The surface this nanobody covers is a patchwork of loops, part of a helix and several strand residues, rich in aromatic side chains and glycines. It belongs to a DUF1801 domain-containing protein from Micrococcales. Every structure and binding effect described here is computed, and none is measured.

Target sequence: MTAADTPAAATPGTVDEYVAGFPDDVRPVLEQVRDALRRALPGAEEKIRYGMPALMFADRYGIHFAGWKKHVGLYPVGELEPDLEVEVAPHRAKKDTLQFFYRDDVPYELIERVARSLAQRHTG

Starting nanobody: QVQLQESGGGLVQPGGSLRLSCAASGSIDDFNSVGWYRQPPGKQREWVATIYYFGMTQYADSVKGRFAISRDNAKNTVYLQMNDLKPEDTAVYYCNAGIEMEESWGQGTQVTVSS

Here is the predicted structure of the unmutated complex.
Amino acid sequence: MTAADTPAAATPGTVDEYVAGFPDDVRPVLEQVRDALRRALPGAEEKIRYGMPALMFADRYGIHFAGWKKHVGLYPVGELEPDLEVEVAPHRAKKDTLQFFYRDDVPYELIERVARSLAQRHTG
Amino acid sequence: QVQLQESGGGLVQPGGSLRLSCAASGSIDDFNSVGWYRQPPGKQREWVATIYYFGMTQYADSVKGRFAISRDNAKNTVYLQMNDLKPEDTAVYYCNAGIEMEESWGQGTQVTVSS
Repeated sequence: MTAADTPAAATPGTVDEYVAGFPDDVRPVLEQVRDALRRALPGAEEKIRYGMPALMFADRYGIHFAGWKKHVGLYPVGELEPDLEVEVAPHRAKKDTLQFFYRDDVPYELIERVARSLAQRHTG
Repeated sequence: QVQLQESGGGLVQPGGSLRLSCAASGSIDDFNSVGWYRQPPGKQREWVATIYYFGMTQYADSVKGRFAISRDNAKNTVYLQMNDLKPEDTAVYYCNAGIEMEESWGQGTQVTVSS
């Protein structure tokens, strides 16, 4: 059983409910990450997958974000085109993970461009 | 990868209580979520309850007010307290964890509610 084939509708909670449960100092960051993803993926279905928000941009592909104690994570972000890869390099934590720490200025415009790039790869 | 093991199932009379445990083989501090699902005899698996990283909980309508999910990070364990059990709660109960872009499932524990 692969992660890509697991039913995403197993958790009926909403992305609104997920974000609303965060502390006041984190919630605006999550909303702005969500907004950046919405701008990159207009009309994308939003749902909870793997216990975190996802915006879907193909039958079973999505970009996910999750709030943590000190950062927001973005998943999965595989290898990107060279120019964009240079920009995301400071944010890479694992091979397919980007981390954006709350105490830094979170680069919402970069996040939007990453999401747009990933969507183009899976839709053509 | 993290392994999950459910325990605490059994036979109980209607109106009774059980507490299920989901023990993880490693730290649960950084799990996105832990959830409980159940599969009644001859039916599809259905969602029961979820606890998220920051401690938010959600419940299926059929169990609200009777079931409570909680976690103990020091013991790497998530619990499902089931009160006022009914025959329709009879099922194999599975825990599920979201860990980054992966899922793990336990093997299940049987709960039977019968006179």

Numbering runs sequentially along each chain, without an antibody scheme. Each step makes a swap in the current lead, initially the starting nanobody, and only improvements are carried forward.

## Step 1: Position 54

Would F54E be considered an affinity-maturing change?

Prediction: No, it erodes affinity. In CDR2, the binder's Phe54 rests against target Phe22, Pro23 and Trp68. Glutamate gives these up and merely grazes target Lys69. A charged group probably makes a poor substitute for a ring on this nonpolar patch.

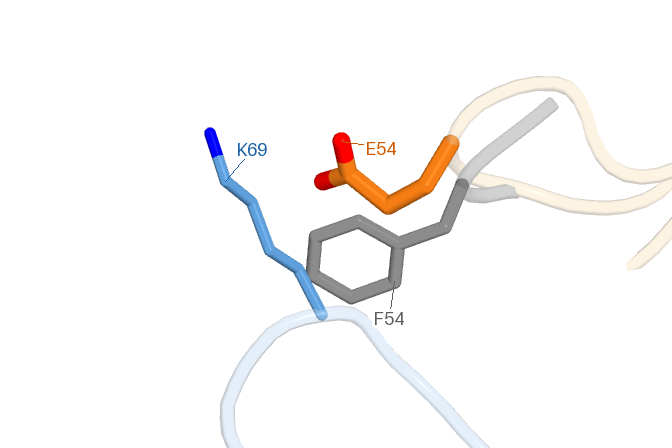
F54E near target Lys69, with the old binder laid onto the new pose, the old side chain gray, the new one orange and the target blue. In every panel, a dashed line is a polar contact in that particular model; only those that persist from model to model count as bonds in the text.

## Step 2: Position 53

Does Y53F weaken or strengthen the binder's grip?

Prediction: Neither, the grip is essentially unchanged. The binder's CDR2 Tyr53 lies against target Trp68 and hydrogen-bonds to the target's Lys69 backbone. Phenylalanine touches both residues without that bond, suggesting the hydroxyl adds little.

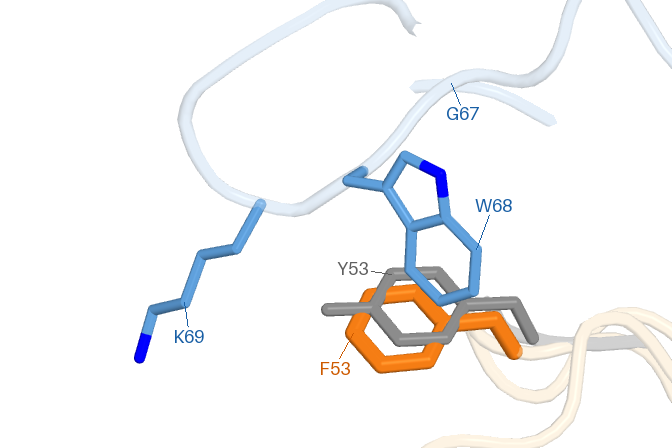
Y53F with target Gly67, Trp68 and Lys69.

## Step 3: Position 101

Is M101E a gain-of-affinity substitution?

Prediction: No, it reduces affinity sharply. The binder's CDR3 Met101 nestles among target Tyr50, Met52, His64, Tyr75 and Pro76. Glutamate holds no lasting contact, probably because burying a charge here is costly. Binder Asn32 also loses its hydrogen bond to the target's Tyr50 backbone.

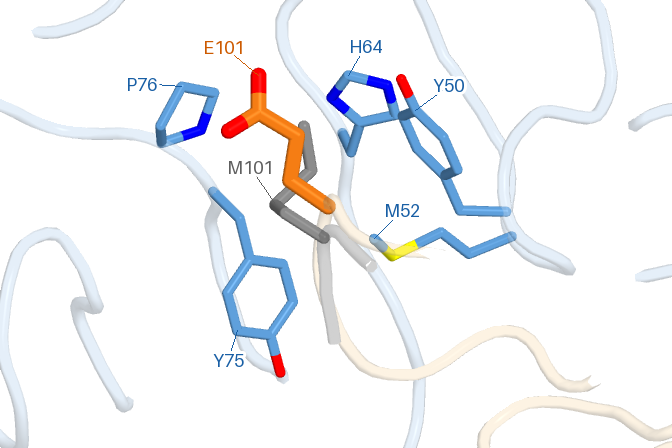
M101E with target Tyr50, Met52, His64, Tyr75 and Pro76.

## Step 4: Position 98

Is binding gained or reduced with G98L?

Prediction: Greatly reduced. The binder's CDR3 Gly98 just brushes target Tyr50. With leucine, the complex cannot be modelled reliably. Crowding or lost backbone freedom is plausible, though there are no dependable contacts to check.

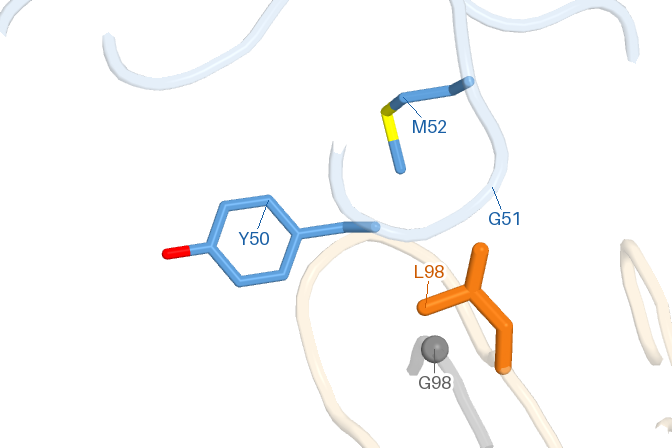
G98L with target Tyr50, Gly51 and Met52.

## Step 5: Position 52

With Y52V, is binding tightened or loosened?

Prediction: Loosened, by the look of it. The binder's CDR2 Tyr52 leans on target Tyr18 and Gly51. Valine keeps neither contact and seems too short to reach. Binder Gln58 also loses its hydrogen bond to target Glu17.

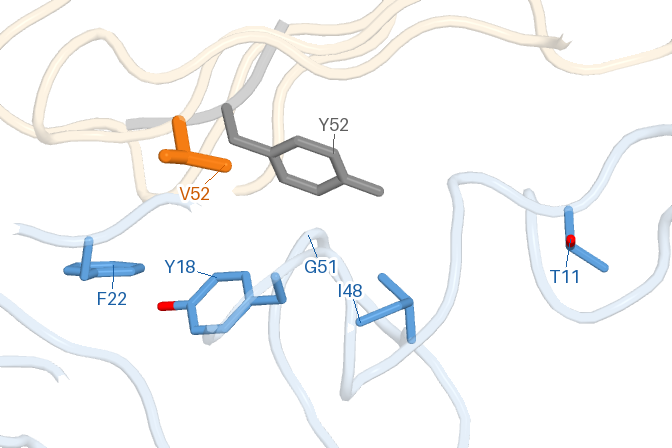
Y52V with target residues including Tyr18, Phe22 and Gly51.

## Step 6: Position 32

How would N32P change the binder's engagement with the target?

Prediction: It weakens engagement severely. The binder's CDR1 Asn32 hydrogen-bonds to the target's Tyr50 backbone and touches target Gly51 and Trp68. The proline variant has no trustworthy binding arrangement. Proline cannot donate a hydrogen bond and may also distort the loop.

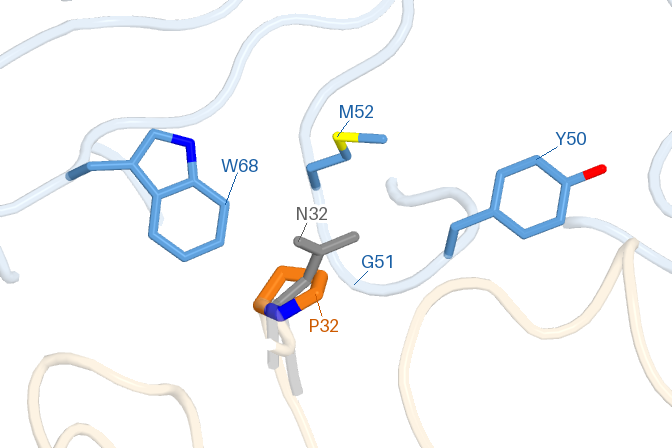
N32P laid onto the earlier design's pose, with target Tyr50, Gly51, Met52 and Trp68.

## Step 7: Position 32

Would N32G mature the binder's affinity?

Prediction: No, it erodes affinity. Glycine loses the bond to target Tyr50 and only skims target Trp68. The binder shifts, its Tyr53 finding new contacts while its Phe54 leaves target Pro23 and Trp68. Asparagine apparently helps hold the binder in position.

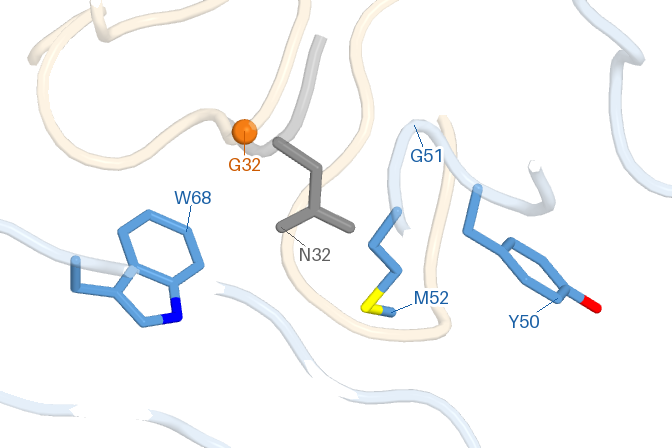
N32G with target Tyr50, Gly51, Met52 and Trp68.

## Step 8: Position 53

Does Y53H weaken or strengthen the grip?

Prediction: It strengthens it. Histidine stays against target Trp68 but hydrogen-bonds to the target's Gly67 backbone in place of Lys69. Binder Phe54 trades target Pro23 and Trp68 for Tyr18 and Gly21. The smaller, polar ring may let CDR2 settle better against the helix. Y53H joins the current lead.

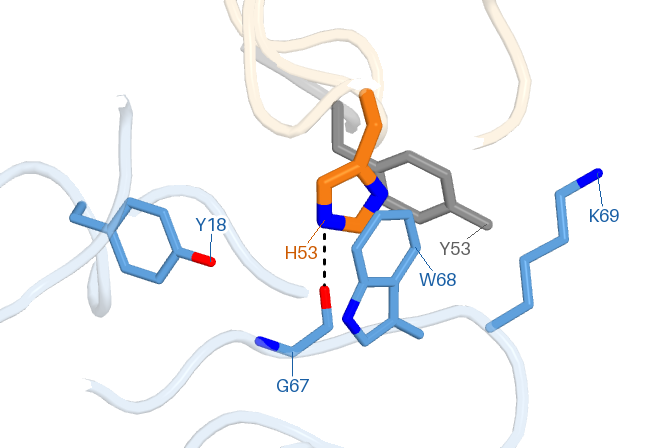
Y53H with target Tyr18, Gly67, Trp68 and Lys69.

## Step 9: Position 52

Is Y52W a gain-of-affinity substitution?

Prediction: No, it reduces affinity. Tryptophan keeps tyrosine's contact with target Tyr18 but loses target Gly51. In this design, the larger ring apparently offers nothing in return.

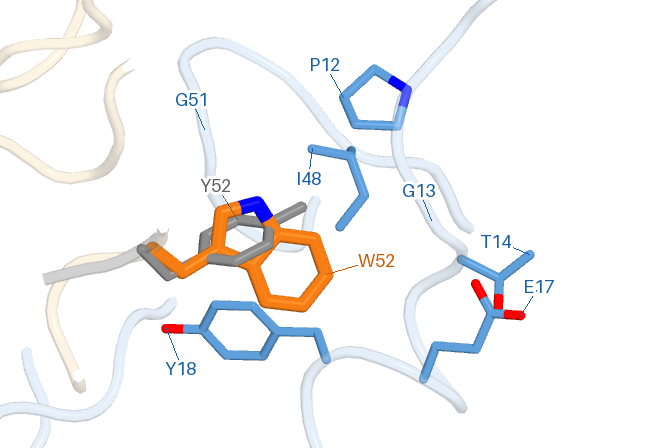
Y52W with target residues including Glu17, Tyr18 and Gly51.

## Step 10: Position 53

Is binding gained or reduced with H53T?

Prediction: Reduced. Threonine preserves both the bond to target Gly67 and the contact with target Trp68, but binder Phe54 comes away from target Tyr18 and Gly21. Histidine's advantage may therefore lie partly in how it positions its neighbor.

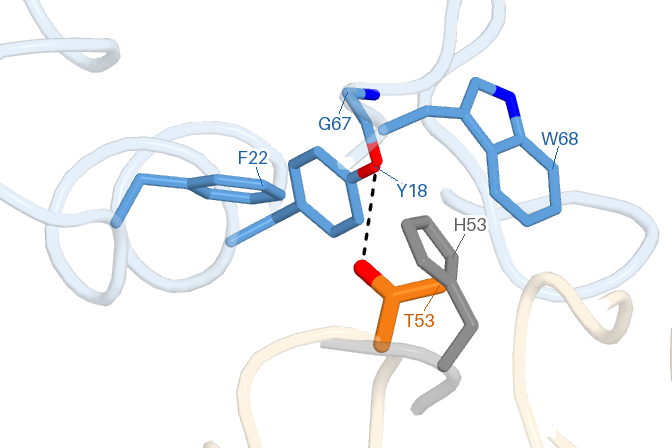
H53T with target Tyr18, Phe22, Gly67 and Trp68.

## Step 11: Position 33

With S33T, is binding tightened or loosened?

Prediction: Loosened, it seems. The binder's CDR1 Ser33 lightly touches target Tyr50 and Gly51. Threonine presses more fully on Gly51, while binder Glu103 loses target Tyr50. The extra methyl group may disturb a close fit.

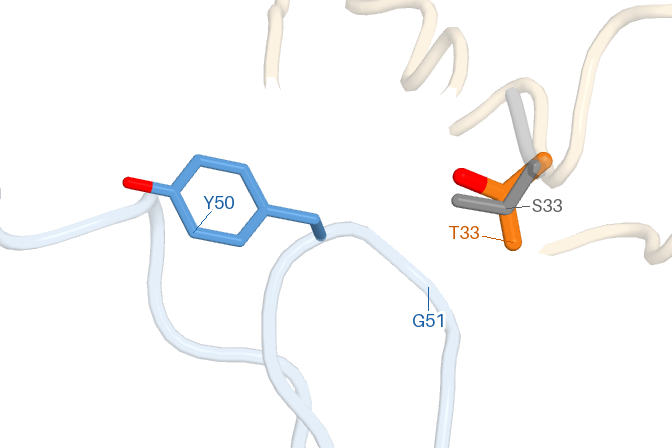
S33T with target Tyr50 and Gly51.

## Step 12: Position 98

How would G98V change engagement with the target?

Prediction: It weakens engagement. Valine makes fuller contact with target Tyr50 than glycine does, but binder Asn32 loses its bond to that residue's backbone and its contact with target Gly51. Together with G98L, this suggests there is little room for bulk here.

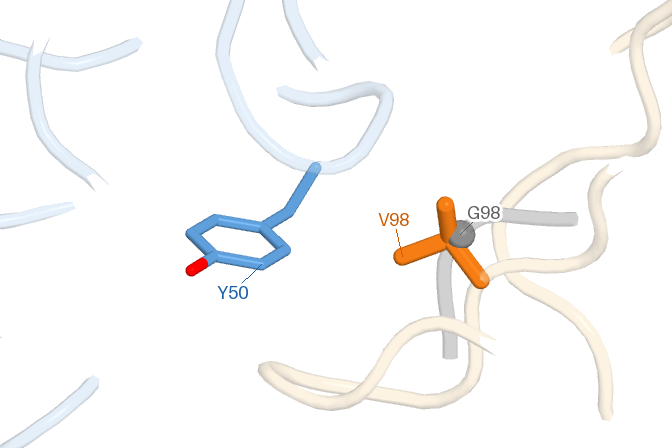
G98V with target Tyr50.

## Step 13: Position 58

Would Q58K count as an affinity-maturing change?

Prediction: Yes, it matures affinity. In the current lead, CDR2 Gln58 only grazes target Gly13 and Glu17. Lysine's long, positively charged side chain forms a salt bridge with Glu17, the likely source of the gain. Binder Met56 now touches Glu17 too. Q58K is kept alongside Y53H.

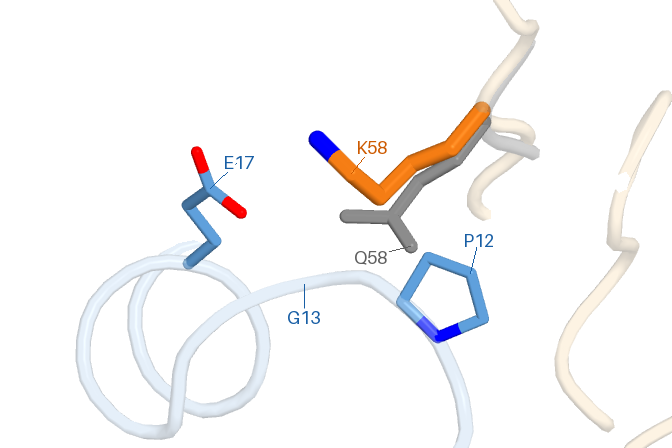
Q58K with target Pro12, Gly13 and Glu17.

## Step 14: Position 52

Does Y52W weaken or strengthen the grip of the current lead?

Prediction: It strengthens it. Tryptophan keeps target Tyr18 and now hydrogen-bonds to the target's Gly51 backbone, presumably through its ring NH. Binder Asn32 gains contact with target Met52, and framework Tyr37 bonds to the target's Ala10 backbone. Only Q58K separates this design from the one in step 9, so the salt bridge may help seat the ring. Y52W is carried forward.

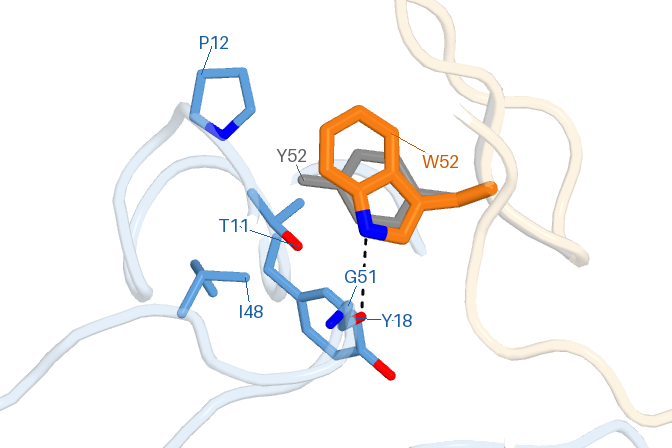
Y52W with target Thr11, Pro12, Tyr18, Ile48 and Gly51.

## Step 15: Position 32

Is N32L a gain-of-affinity substitution?

Prediction: No, affinity falls steeply. Leucine lies against target Met52, Ala66 and Trp68, but gives up asparagine's contact with target Gly51 and bond to target Tyr50. Similar size and nonpolar contact seem unable to replace the amide.

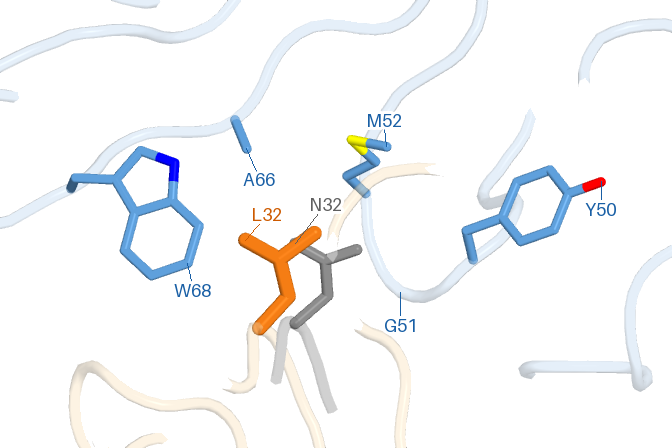
N32L with target Tyr50, Gly51, Met52, Ala66 and Trp68.

## Step 16: Position 32

Is binding gained or reduced with N32E?

Prediction: Heavily reduced. Glutamate touches target Met52 and Trp68, but the bond to target Tyr50 is again missing. Its carboxylate cannot donate a hydrogen bond as asparagine's amide can, so polarity alone appears insufficient.

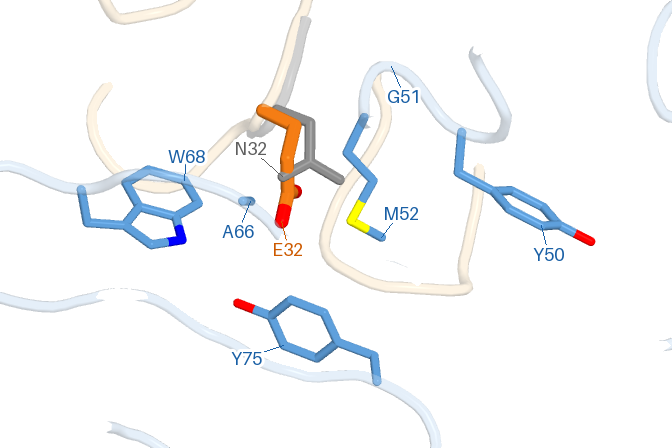
N32E with target residues including Tyr50, Met52 and Trp68.

## Step 17: Position 31

With F31L, is binding tightened or loosened?

Prediction: Loosened, apparently. At this CDR1 position, both phenylalanine and leucine only skim target Trp68, so direct contacts do not explain the result. Binder Asn32 loses target Met52, hinting that the ring may support the loop's shape.

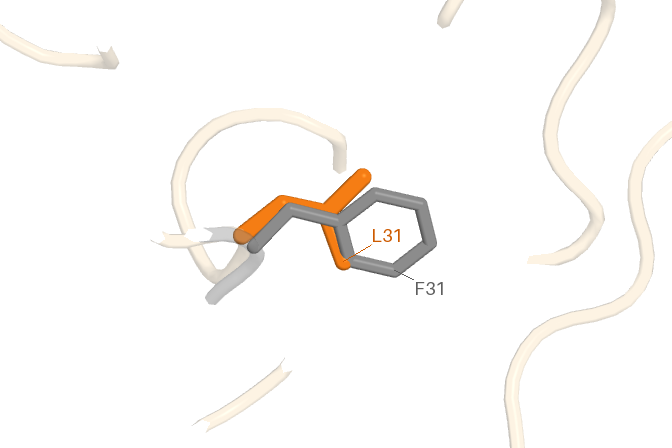
F31L, with no target residue close enough to be drawn.

## Step 18: Position 101

How would M101L change engagement with the target?

Prediction: It leaves engagement about the same. Leucine keeps methionine's contacts with target Tyr50, His64, Tyr75 and Pro76 and adds target Met52. Set beside M101E, this suggests that nonpolar bulk matters more than sulfur. The current lead keeps methionine.

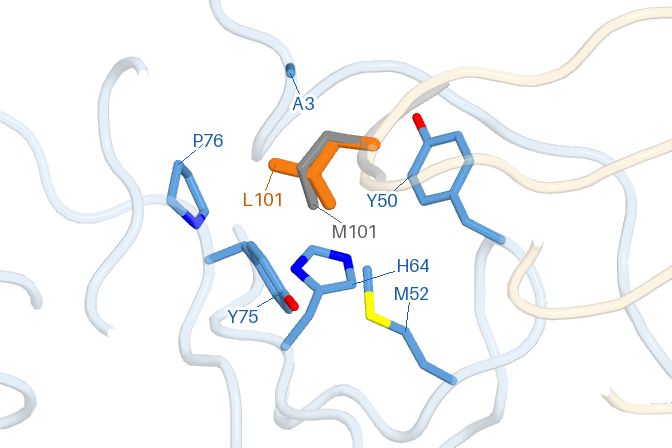
M101L with target residues including Tyr50, Met52, His64, Tyr75 and Pro76.

## What this target wants

The best design carries Y52W+Y53H+Q58K. It is predicted to bind far better than the starting nanobody, with a confidently modelled interface.

Final nanobody: QVQLQESGGGLVQPGGSLRLSCAASGSIDDFNSVGWYRQPPGKQREWVATIWHFGMTKYADSVKGRFAISRDNAKNTVYLQMNDLKPEDTAVYYCNAGIEMEESWGQGTQVTVSS

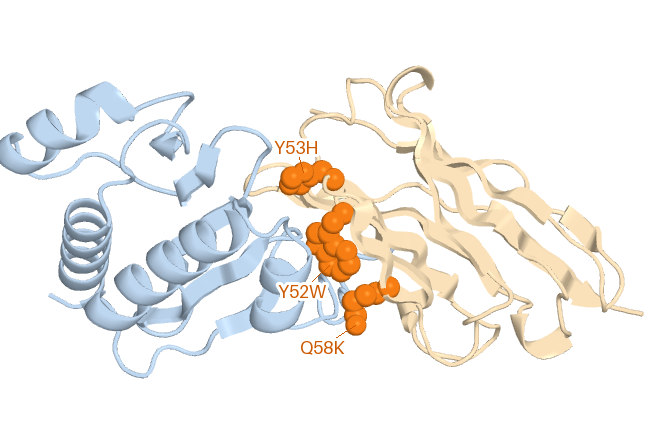
The whole final complex, with the target pale blue, the binder pale orange and the side chains that differ from the start as orange spheres.

In CDR2, the predictions favor Lys58 opposite target Glu17, His53 at target Gly67 and Trp68, and Phe54 against target Tyr18, Gly21 and Phe22. Binder position 52 suits an aromatic ring against target Tyr18, with tryptophan preferred only once Lys58 is present.

In CDR1, they favor Asn32, bonded to the target's Tyr50 backbone, flanked by Phe31 and Ser33. In CDR3, they favor glycine at 98 and methionine or leucine at 101, nestled among target Tyr50, His64, Tyr75 and Pro76. Binder Glu100 also forms a salt bridge with target Lys94, though no swap tests its value.

The predictions argue against negative charge at binder positions 54 and 101, a short side chain at 52, added bulk at 33 or 98, and swaps that cost Asn32 its hydrogen bond.